A minibinder against a 4'-phosphopantetheinyl transferase domain

The surface covered by the binder combined a proline-rich loop, an exposed tryptophan and a cluster of acidic side chains, with a mostly polar patch at one end. It belonged to a 4'-phosphopantetheinyl transferase domain-containing protein from Sphingomonadaceae, and the binder was a helical miniprotein of 64 residues. Every structure and outcome here was a computer prediction, untested by experiment.

The target sequence was: MHAPVWHTGALPRRFAVGDAPFAWVVRLDDPIVETMARQAPLRSSDLADLASRPQAGMRSLRRQLTKVLIALASGAHPDSISIERLPAGALRVTAPEGWHVSVAGHWPHAAIAIARCPLGVDIEPIGALPPPPDALTIGERHQLRHGTAQDALRRWTAKEAHAKAWGVAAQIDPAHIHTCVSGNQLTAMSREGRTLCDLANLGGLLAALARPVWCGRSNT

The starting binder was: MSDREYFEKLLRIFREVAEERGIDDPEEQRRNYWKFYRFYKEIRYENDDESLERYRSIFERIIR

The two are predicted to dock like this:
């Protein structure tokens, strides 16, 4: 697997998403992003999905930017990008085909990650309050017995990304996801399967991007 | 207020709603807690007493 491309700031005019995911971390309070978002109108299905959720303004802007990013990557017109929310809470790109997306928010920041394969993304401020210890498996609590609050936050952020990659983020208990660390990567495992998680520090934000891994079937 | 103080005040309101709903199954309580925690992550930037009062009705929708 190739490492994710982590991008901050303004999008390039053109880019390609190959074997590596593209993760855009952006400030939603930057006035330039509102102009960019106007390229991708919200449809009635978007409005219906967003109306049931808190922070509809932030989520609307993020949804529009998501469509812009997919349009730039795919070459499709922003008006033709279609996204639905699955019952378990995951987003699915229904047009164009072959694109996958995951989003995360922590006002004023958003993370928007796209790839040609399933993925999940999460962001947290590095100084954020870590989750309670019972978010960790027994093995993780043992591993972290001399660790810091930031170590626990890294595990949490990876678990959230993992859950999104499998489309179960709204429902899964974090104590049912076990993580093992290796450098700036970790593996996460649950009933749904295994992910490889890439961690990054992006200007005081901890970011995690999770991708399902397939063991024992092929060399690809 | 501090992030810890805000979290604790929100959690208290959430637990009041759960108690009013009669939620006493431990597994259901645990599922609701993680829904609460994910919600807290989304709104913690507001971090003031005025925001606390807005969220009771949202917690009523979060809790099954």
């Amino acid at each position: 697997m190739h490492a994710p491309v982590w991008h901050t700031g303004a999008l390039p005019r053109r880019f390609a998403v190959g074997d590596a995911p593209f993760a855009w971390v952006v400030r939603l309070d930057d006035p330039i992003v509102e102009t960019m978002a106007r390229q991708a109108p919200l449809r009635s299905s978007d409005l219906a999905d967003l109306a049931s959720r808190p922070q509809a303004g932030m989520r609307s802007l993020r949804r529009q930017l998501t469509k812009v990013l997919i349009a730039l990557a795919s070459g499709a017109h922003p008006d033709s990008i279609s996204i639905e929310r699955l019952p378990a809470g995951a987003l699915r790109v229904t047009a164009p085909e072959g694109w996958h997306v995951s989003v995360a928010g922590h006002w004023p920041h958003a993370a928007i990650a796209i790839a040609r394969c399933p993925l999940g993304v999460d962001i947290e401020p590095i100084g954020a309050l870590p989750p309670p210890p019972d978010a960790l498996t027994i093995g993780e609590r043992h591993q972290l017995r001399h660790g810091t609050a930031q170590d626990a936050l890294r595990r949490w952020t990876a678990k959230e990304a993992h859950a999104k990659a499998w489309g179960v983020a709204a429902q899964i208990d974090p104590a049912h996801i076990h993580t093992c660390v290796s450098g700036n990567q970790l593996t996460a495992m649950s009933r749904e399967g295994r992910t490889l998680c890439d961690l990054a520090n992006l200007g005081g934000l901890l970011a995690a991007l999770a991708r399902p891994v397939w063991c024992g079937r092929s060399n690809t | 207020m501090s992030d810890r103080e805000y979290f604790e005040k929100l959690l208290r309101i959430f637990r009041e709603v759960a108690e009013e709903r009669g939620i006493d199954d431990p597994e259901e309580q645990r599922r609701n807690y993680w829904k609460f925690y994910r919600f807290y992550k989304e709104i913690r930037y507001e971090n003031d007493d005025e925001s606390l009062e807005r969220y009771r009705s949202i917690f009523e929708r979060i809790i099954r």

The binder lay against the target mainly through its second helix, from Arg30 to Tyr45. Each design was made from the running best and compared with it, and all mutations were in the binder.

The first design changed glutamate 27 to lysine, and the predicted verdict was stabilizing for binding. Neither side chain made a steady contact with the target, so the contacts did not explain the gain. A positive charge may have suited the acidic surface from a distance. Lys27 was carried forward.

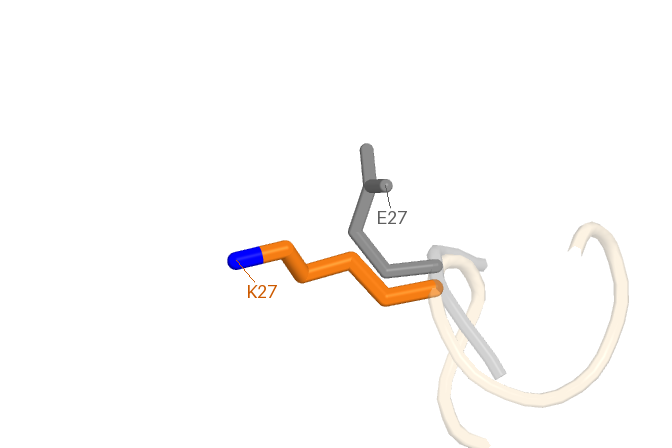
Glutamate 27 to lysine, with the old side chain gray and the new one orange; target residues, blue in these close-ups, were too distant to be drawn. Only one of the repeated predictions is pictured each time, with dashes for its possible hydrogen bonds; some don't hold up in repeat predictions, and the text doesn't count them.

With phenylalanine 7 to histidine and glutamate 42 to valine, the binder's modelled hold on the target loosened greatly. Phe7 had rested against the target's Leu129, while Glu42 had formed a salt bridge with its Arg59 and a backbone hydrogen bond to its Gln55. Histidine is more polar than phenylalanine, and valine cannot pair with a charge. No reliable binding arrangement emerged, and either mutation could have been responsible.

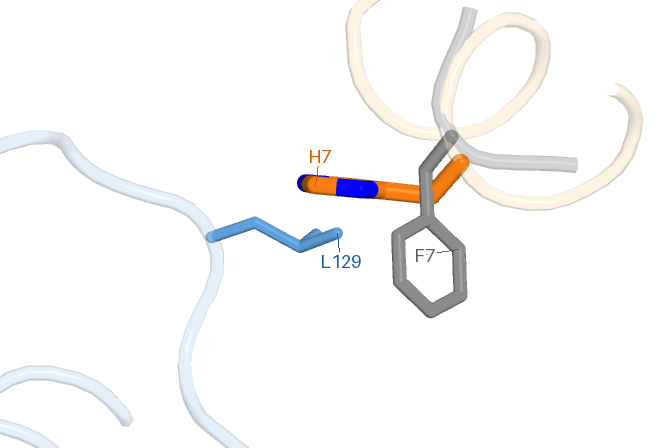
Phenylalanine 7 to histidine beside the target's Leu129, with the variant laid onto the earlier design's pose.

Following tyrosine 37 to phenylalanine, glutamate 42 to glycine, isoleucine 43 to alanine and glutamate 46 to lysine, the target was expected to be bound far worse than by the running best. Phe37 kept the target's Pro132 and Trp156 but lost Pro131. Gly42 gave up the links to Arg59 and Gln55, and positions 43 and 46 also left Gln55. The binder shifted, and its Lys41 and Tyr45 lost contacts too. Stripping this polar end of the interface was a plausible cause, though no mutation could be singled out.

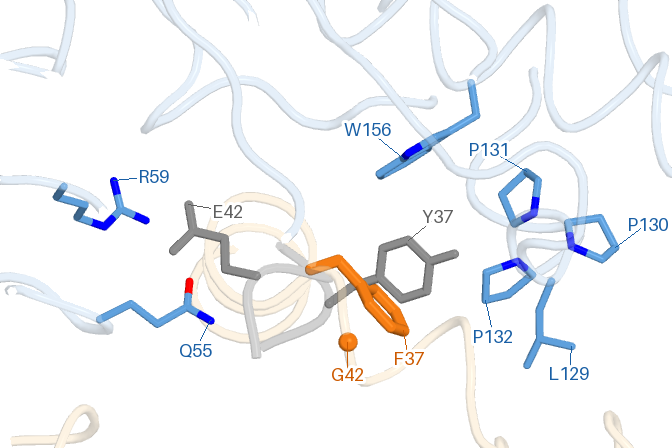
Tyrosine 37 to phenylalanine and glutamate 42 to glycine, with the target's Gln55, Arg59, Leu129 to Pro132 and Trp156.

Aspartate 24 to threonine, together with asparagine 47 to glutamate, was predicted to destabilize binding. Both positions lay in binder loops and had no lasting target contact before or after. Elsewhere, the binder's Arg44 gained contacts with Gln55 and Trp107, while its Lys41 lost the salt bridge to the target's Glu160. Any effect was presumably indirect.

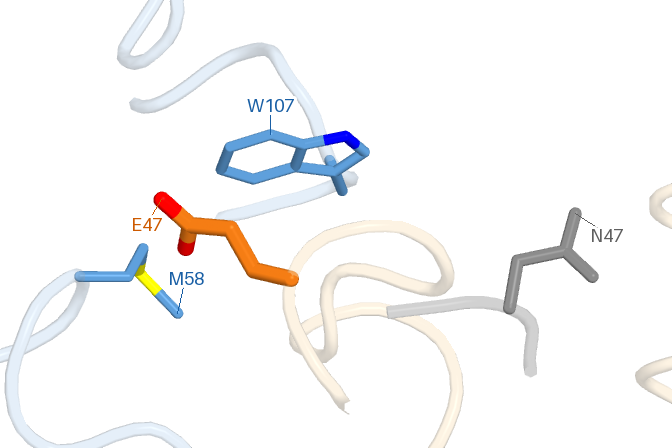
Asparagine 47 to glutamate near the target's Met58 and Trp107, with the old binder laid onto the new pose.

With glutamate 46 to aspartate, the computed grip weakened. Glu46 had only grazed the target's Gln55, and the shorter aspartate made no steady contact. So small a difference hardly explained the result, though aspartate's poorer fit in helices may have contributed.

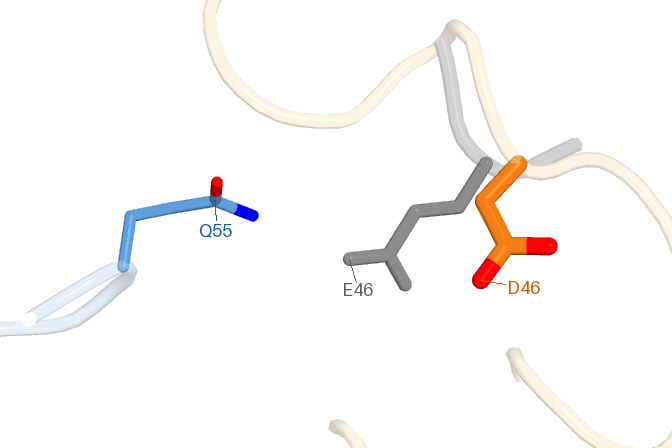
Glutamate 46 to aspartate beside the target's Gln55.

After arginine 30 to glutamine and phenylalanine 39 to methionine, predicted binding was far poorer than for the running best. Arg30 had formed salt bridges with the target's Asp134 and Asp173 and a hydrogen bond to the backbone of Asp134. Phe39 had leaned on the target's Pro54. Glutamine removed the charge and methionine the flat ring, and the binder could no longer be placed with confidence.

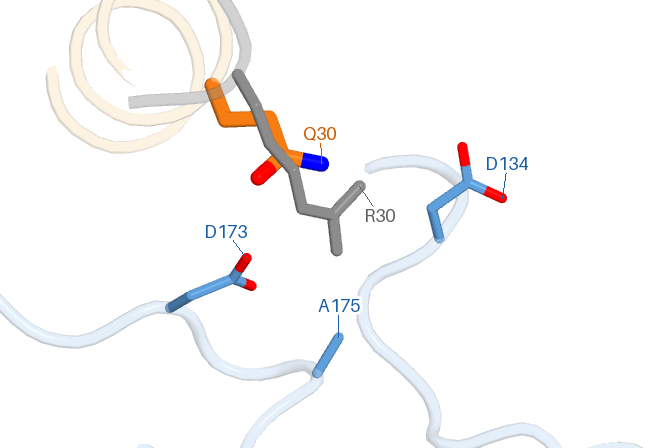
Arginine 30 to glutamine, with the target's Asp134, Asp173 and Ala175.

Arginine 30 to glutamate, on its own, was strongly destabilizing in the prediction. Both salt bridges disappeared, and Glu30 merely brushed the target's Pro132 and Asp134. The binder's Arg38 also lost its hydrogen bond to the backbone of Ile172. Since an uncharged residue here had accompanied a large drop as well, the likely reading was that the two aspartates favored a positive partner.

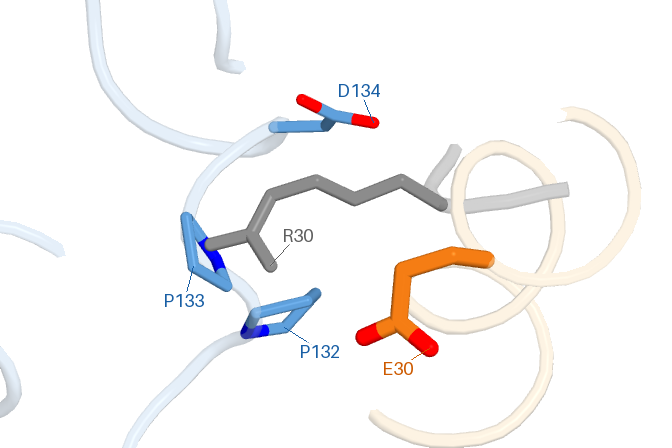
Arginine 30 to glutamate beside the target's Pro132, Pro133 and Asp134, with the old binder laid onto the new pose.

With tyrosine 45 to phenylalanine, the predicted hold loosened. Tyr45 had hydrogen-bonded to the target's Gln55 and packed against both Gln55 and Trp107. Phenylalanine lacks only the hydroxyl, yet it kept none of these contacts, and the binder's Lys41 again lost its bridge to Glu160. The hydroxyl may have helped to seat the ring.

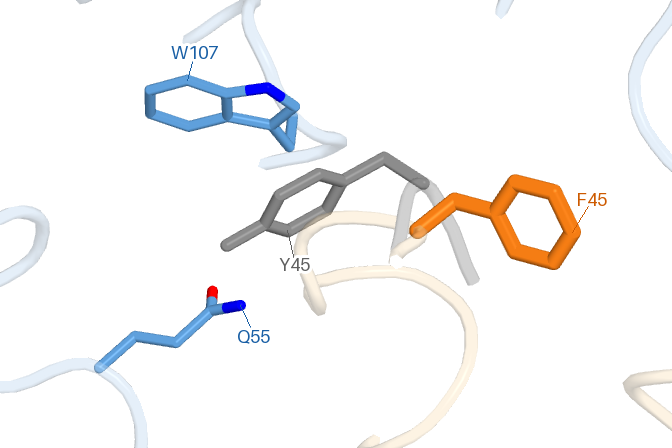
Tyrosine 45 to phenylalanine, with the target's Gln55 and Trp107.

Following tyrosine 45 to asparagine, the target was expected to be bound less well than by the running best. Asn45 found a hydrogen bond to the backbone of the target's Trp107 but gave up the ring's packing and the bond to Gln55. Taken together, the two substitutions suggested that this spot preferred a ring and a polar tip in one side chain.

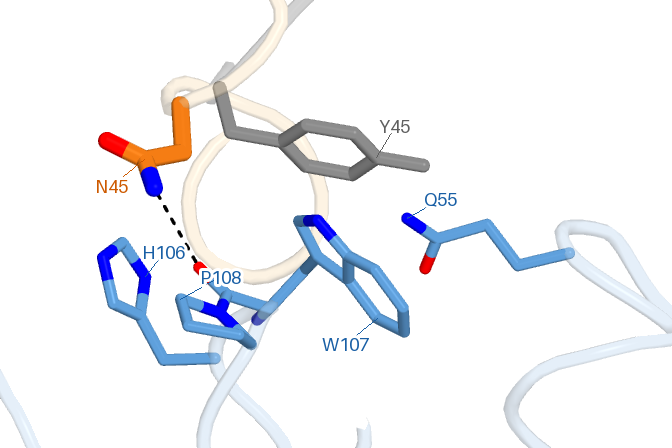
Tyrosine 45 to asparagine, with the target's Gln55, His106, Trp107 and Pro108.

The next design combined tryptophan 34 to phenylalanine, phenylalanine 39 to alanine, tyrosine 40 to aspartate and arginine 44 to lysine. The computed verdict was strongly destabilizing, with no dependable pose. Trp34 had nestled among the target's Pro132, Asp134, Ala135, Trp156 and Pro174, a space that a smaller ring would probably fill less well. Phe39 had covered Pro54, Tyr40 had skimmed Leu129, and Arg44 had lain against His106 while pairing with Glu124. The blame could not be divided.

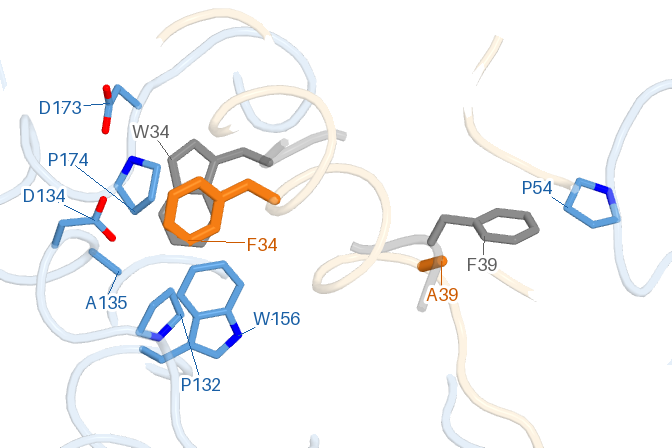
Tryptophan 34 to phenylalanine and phenylalanine 39 to alanine, with target residues including Pro54, Pro132, Trp156 and Pro174.

With phenylalanine 7 to glutamine and tyrosine 37 to proline, the modelled hold became far weaker, and no convincing complex formed. Phe7 had touched the target's Leu129, and Tyr37 had packed against its Pro131, Pro132 and Trp156. Both rings were now gone, and proline, which cannot donate a backbone hydrogen bond, may also have distorted the main binding helix.

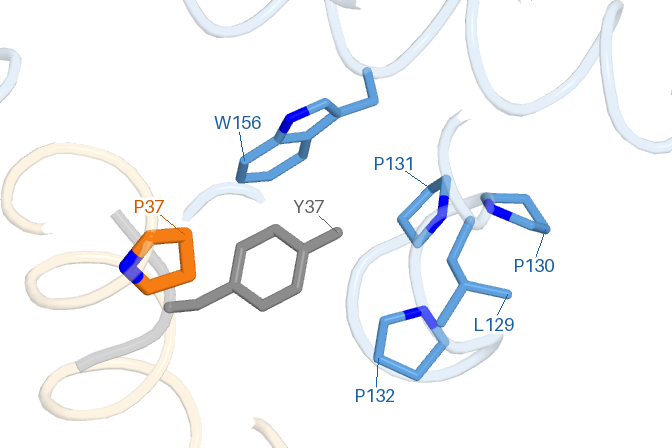
Tyrosine 37 to proline, with the target's Leu129 to Pro132 and Trp156.

Following lysine 41 to arginine and arginine 61 to lysine, the target was predicted to be bound better than by the running best. Arg41 kept the lysine's salt bridges to the target's Asp122, Glu124 and Glu160, and its packing against Glu124 and Trp156. Position 61, in the third helix, stayed clear of the target. Arginine's broad charged tip might have served several carboxylates more comfortably, but the contacts were unchanged and neither mutation was tested alone. Both were carried forward.

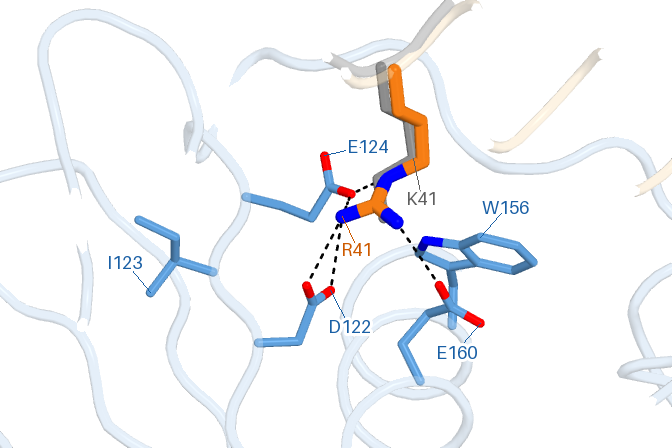
Lysine 41 to arginine, with the target's Asp122, Ile123, Glu124, Trp156 and Glu160.

Tryptophan 34 to alanine, paired with arginine 44 to serine, was predicted to be severely destabilizing. Alanine could not fill the space between the target's Pro132, Trp156 and Pro174, and serine had neither the reach nor the charge to replace the bridge to Glu124. The binder's position became uncertain. Both designs that altered these two residues fared badly, but neither separated their roles.

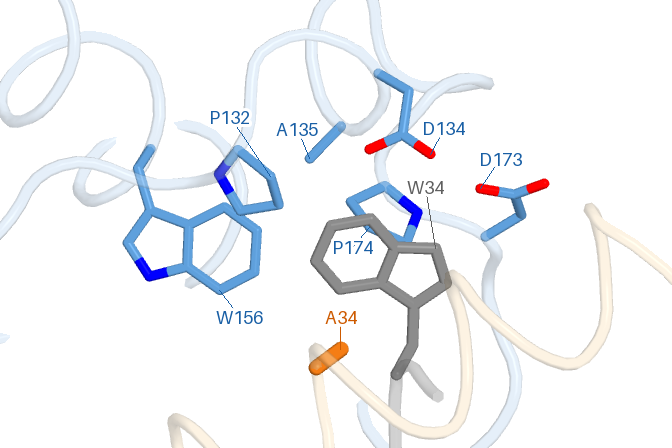
Tryptophan 34 to alanine, with target residues including Pro132, Ala135, Trp156 and Pro174.

With tyrosine 37 to phenylalanine alone, the predicted hold was about unchanged. The ring still met the target's Pro131 and Trp156, though no longer Pro132. The hydroxyl thus seemed dispensable, and the earlier large drop involving Phe37 more probably came from its companion mutations. The running best kept Tyr37.

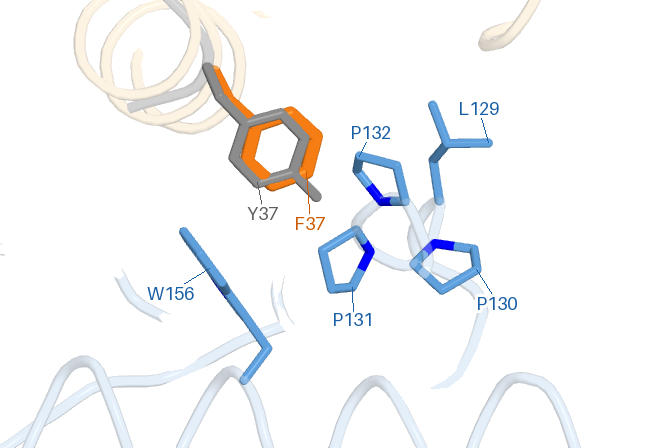
Tyrosine 37 to phenylalanine, with the target's Leu129 to Pro132 and Trp156.

After arginine 15 to lysine, alanine 18 to isoleucine, tyrosine 33 to phenylalanine and serine 57 to lysine, expected binding surpassed that of the running best. Only position 33 touched the target, and phenylalanine lay against Pro132 just as tyrosine had. The contacts offered no explanation; better packing within the binder or its added positive charge might have helped. All four mutations were carried forward.

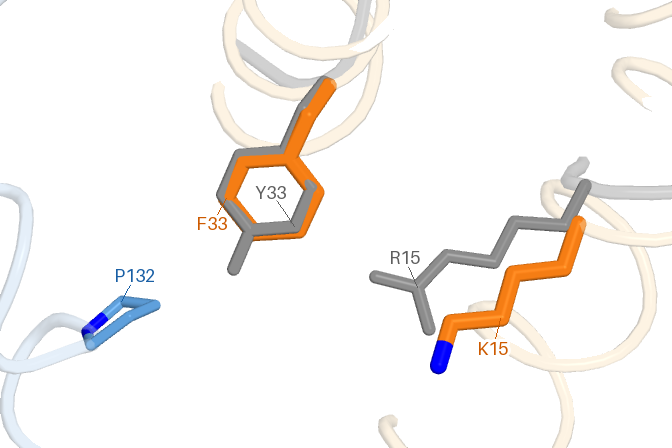
Tyrosine 33 to phenylalanine and arginine 15 to lysine, with the target's Pro132.

For arginine 38 to isoleucine with phenylalanine 39 to tyrosine, the predicted verdict was strongly destabilizing. Arg38 had paired with the target's Glu160 and hydrogen-bonded to the backbone of Ala169 and Ile172, none of which an isoleucine side chain can do. Phe39 had sat against Pro54. No trustworthy pose remained, and losing the arginine seemed the likelier cause, although the added hydroxyl was never tested separately.

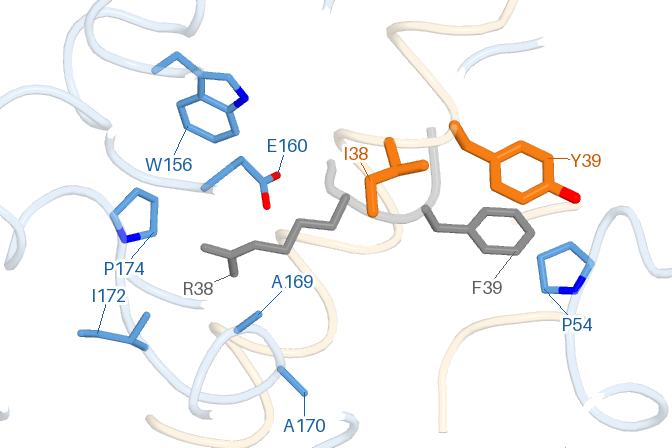
Arginine 38 to isoleucine and phenylalanine 39 to tyrosine, with target residues including Pro54, Glu160, Ala169 and Ile172.

The best design overall carried Lys15, Ile18, Lys27, Phe33, Arg41, Lys57 and Lys61. It was predicted to bind far better than the starting binder, with a confidently modelled interface.

Its sequence was: MSDREYFEKLLRIFKEVIEERGIDDPKEQRRNFWKFYRFYREIRYENDDESLERYRKIFEKIIR

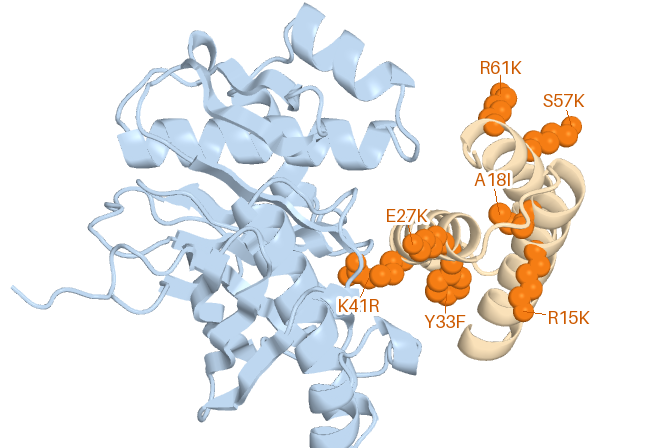
The final complex, with the target pale blue, the binder pale orange and the side chains that differ from the start as orange spheres.

For this target, the predictions favored a helix presenting positive charges to the acidic residues: the binder's Arg30 to Asp134 and Asp173, Arg38 to Glu160, Arg41 to Asp122, Glu124 and Glu160, and Arg44 to Glu124. They favored aromatic rings against the target's prolines and Trp156, with tryptophan at binder position 34, phenylalanine at 39, and either tyrosine or phenylalanine at 33 and 37. At the polar end, they favored the binder's Glu42 facing Arg59, and its Tyr45 against Gln55 and Trp107.

Single mutations argued against an acid at position 30, phenylalanine or asparagine at 45, and aspartate at 46. Combined mutations argued, less directly, against shrinking Trp34, removing the charges at 38, 42 or 44, or putting proline in the binding helix. The predicted gains came from preserving this face while making conservative swaps on it and changes outside it.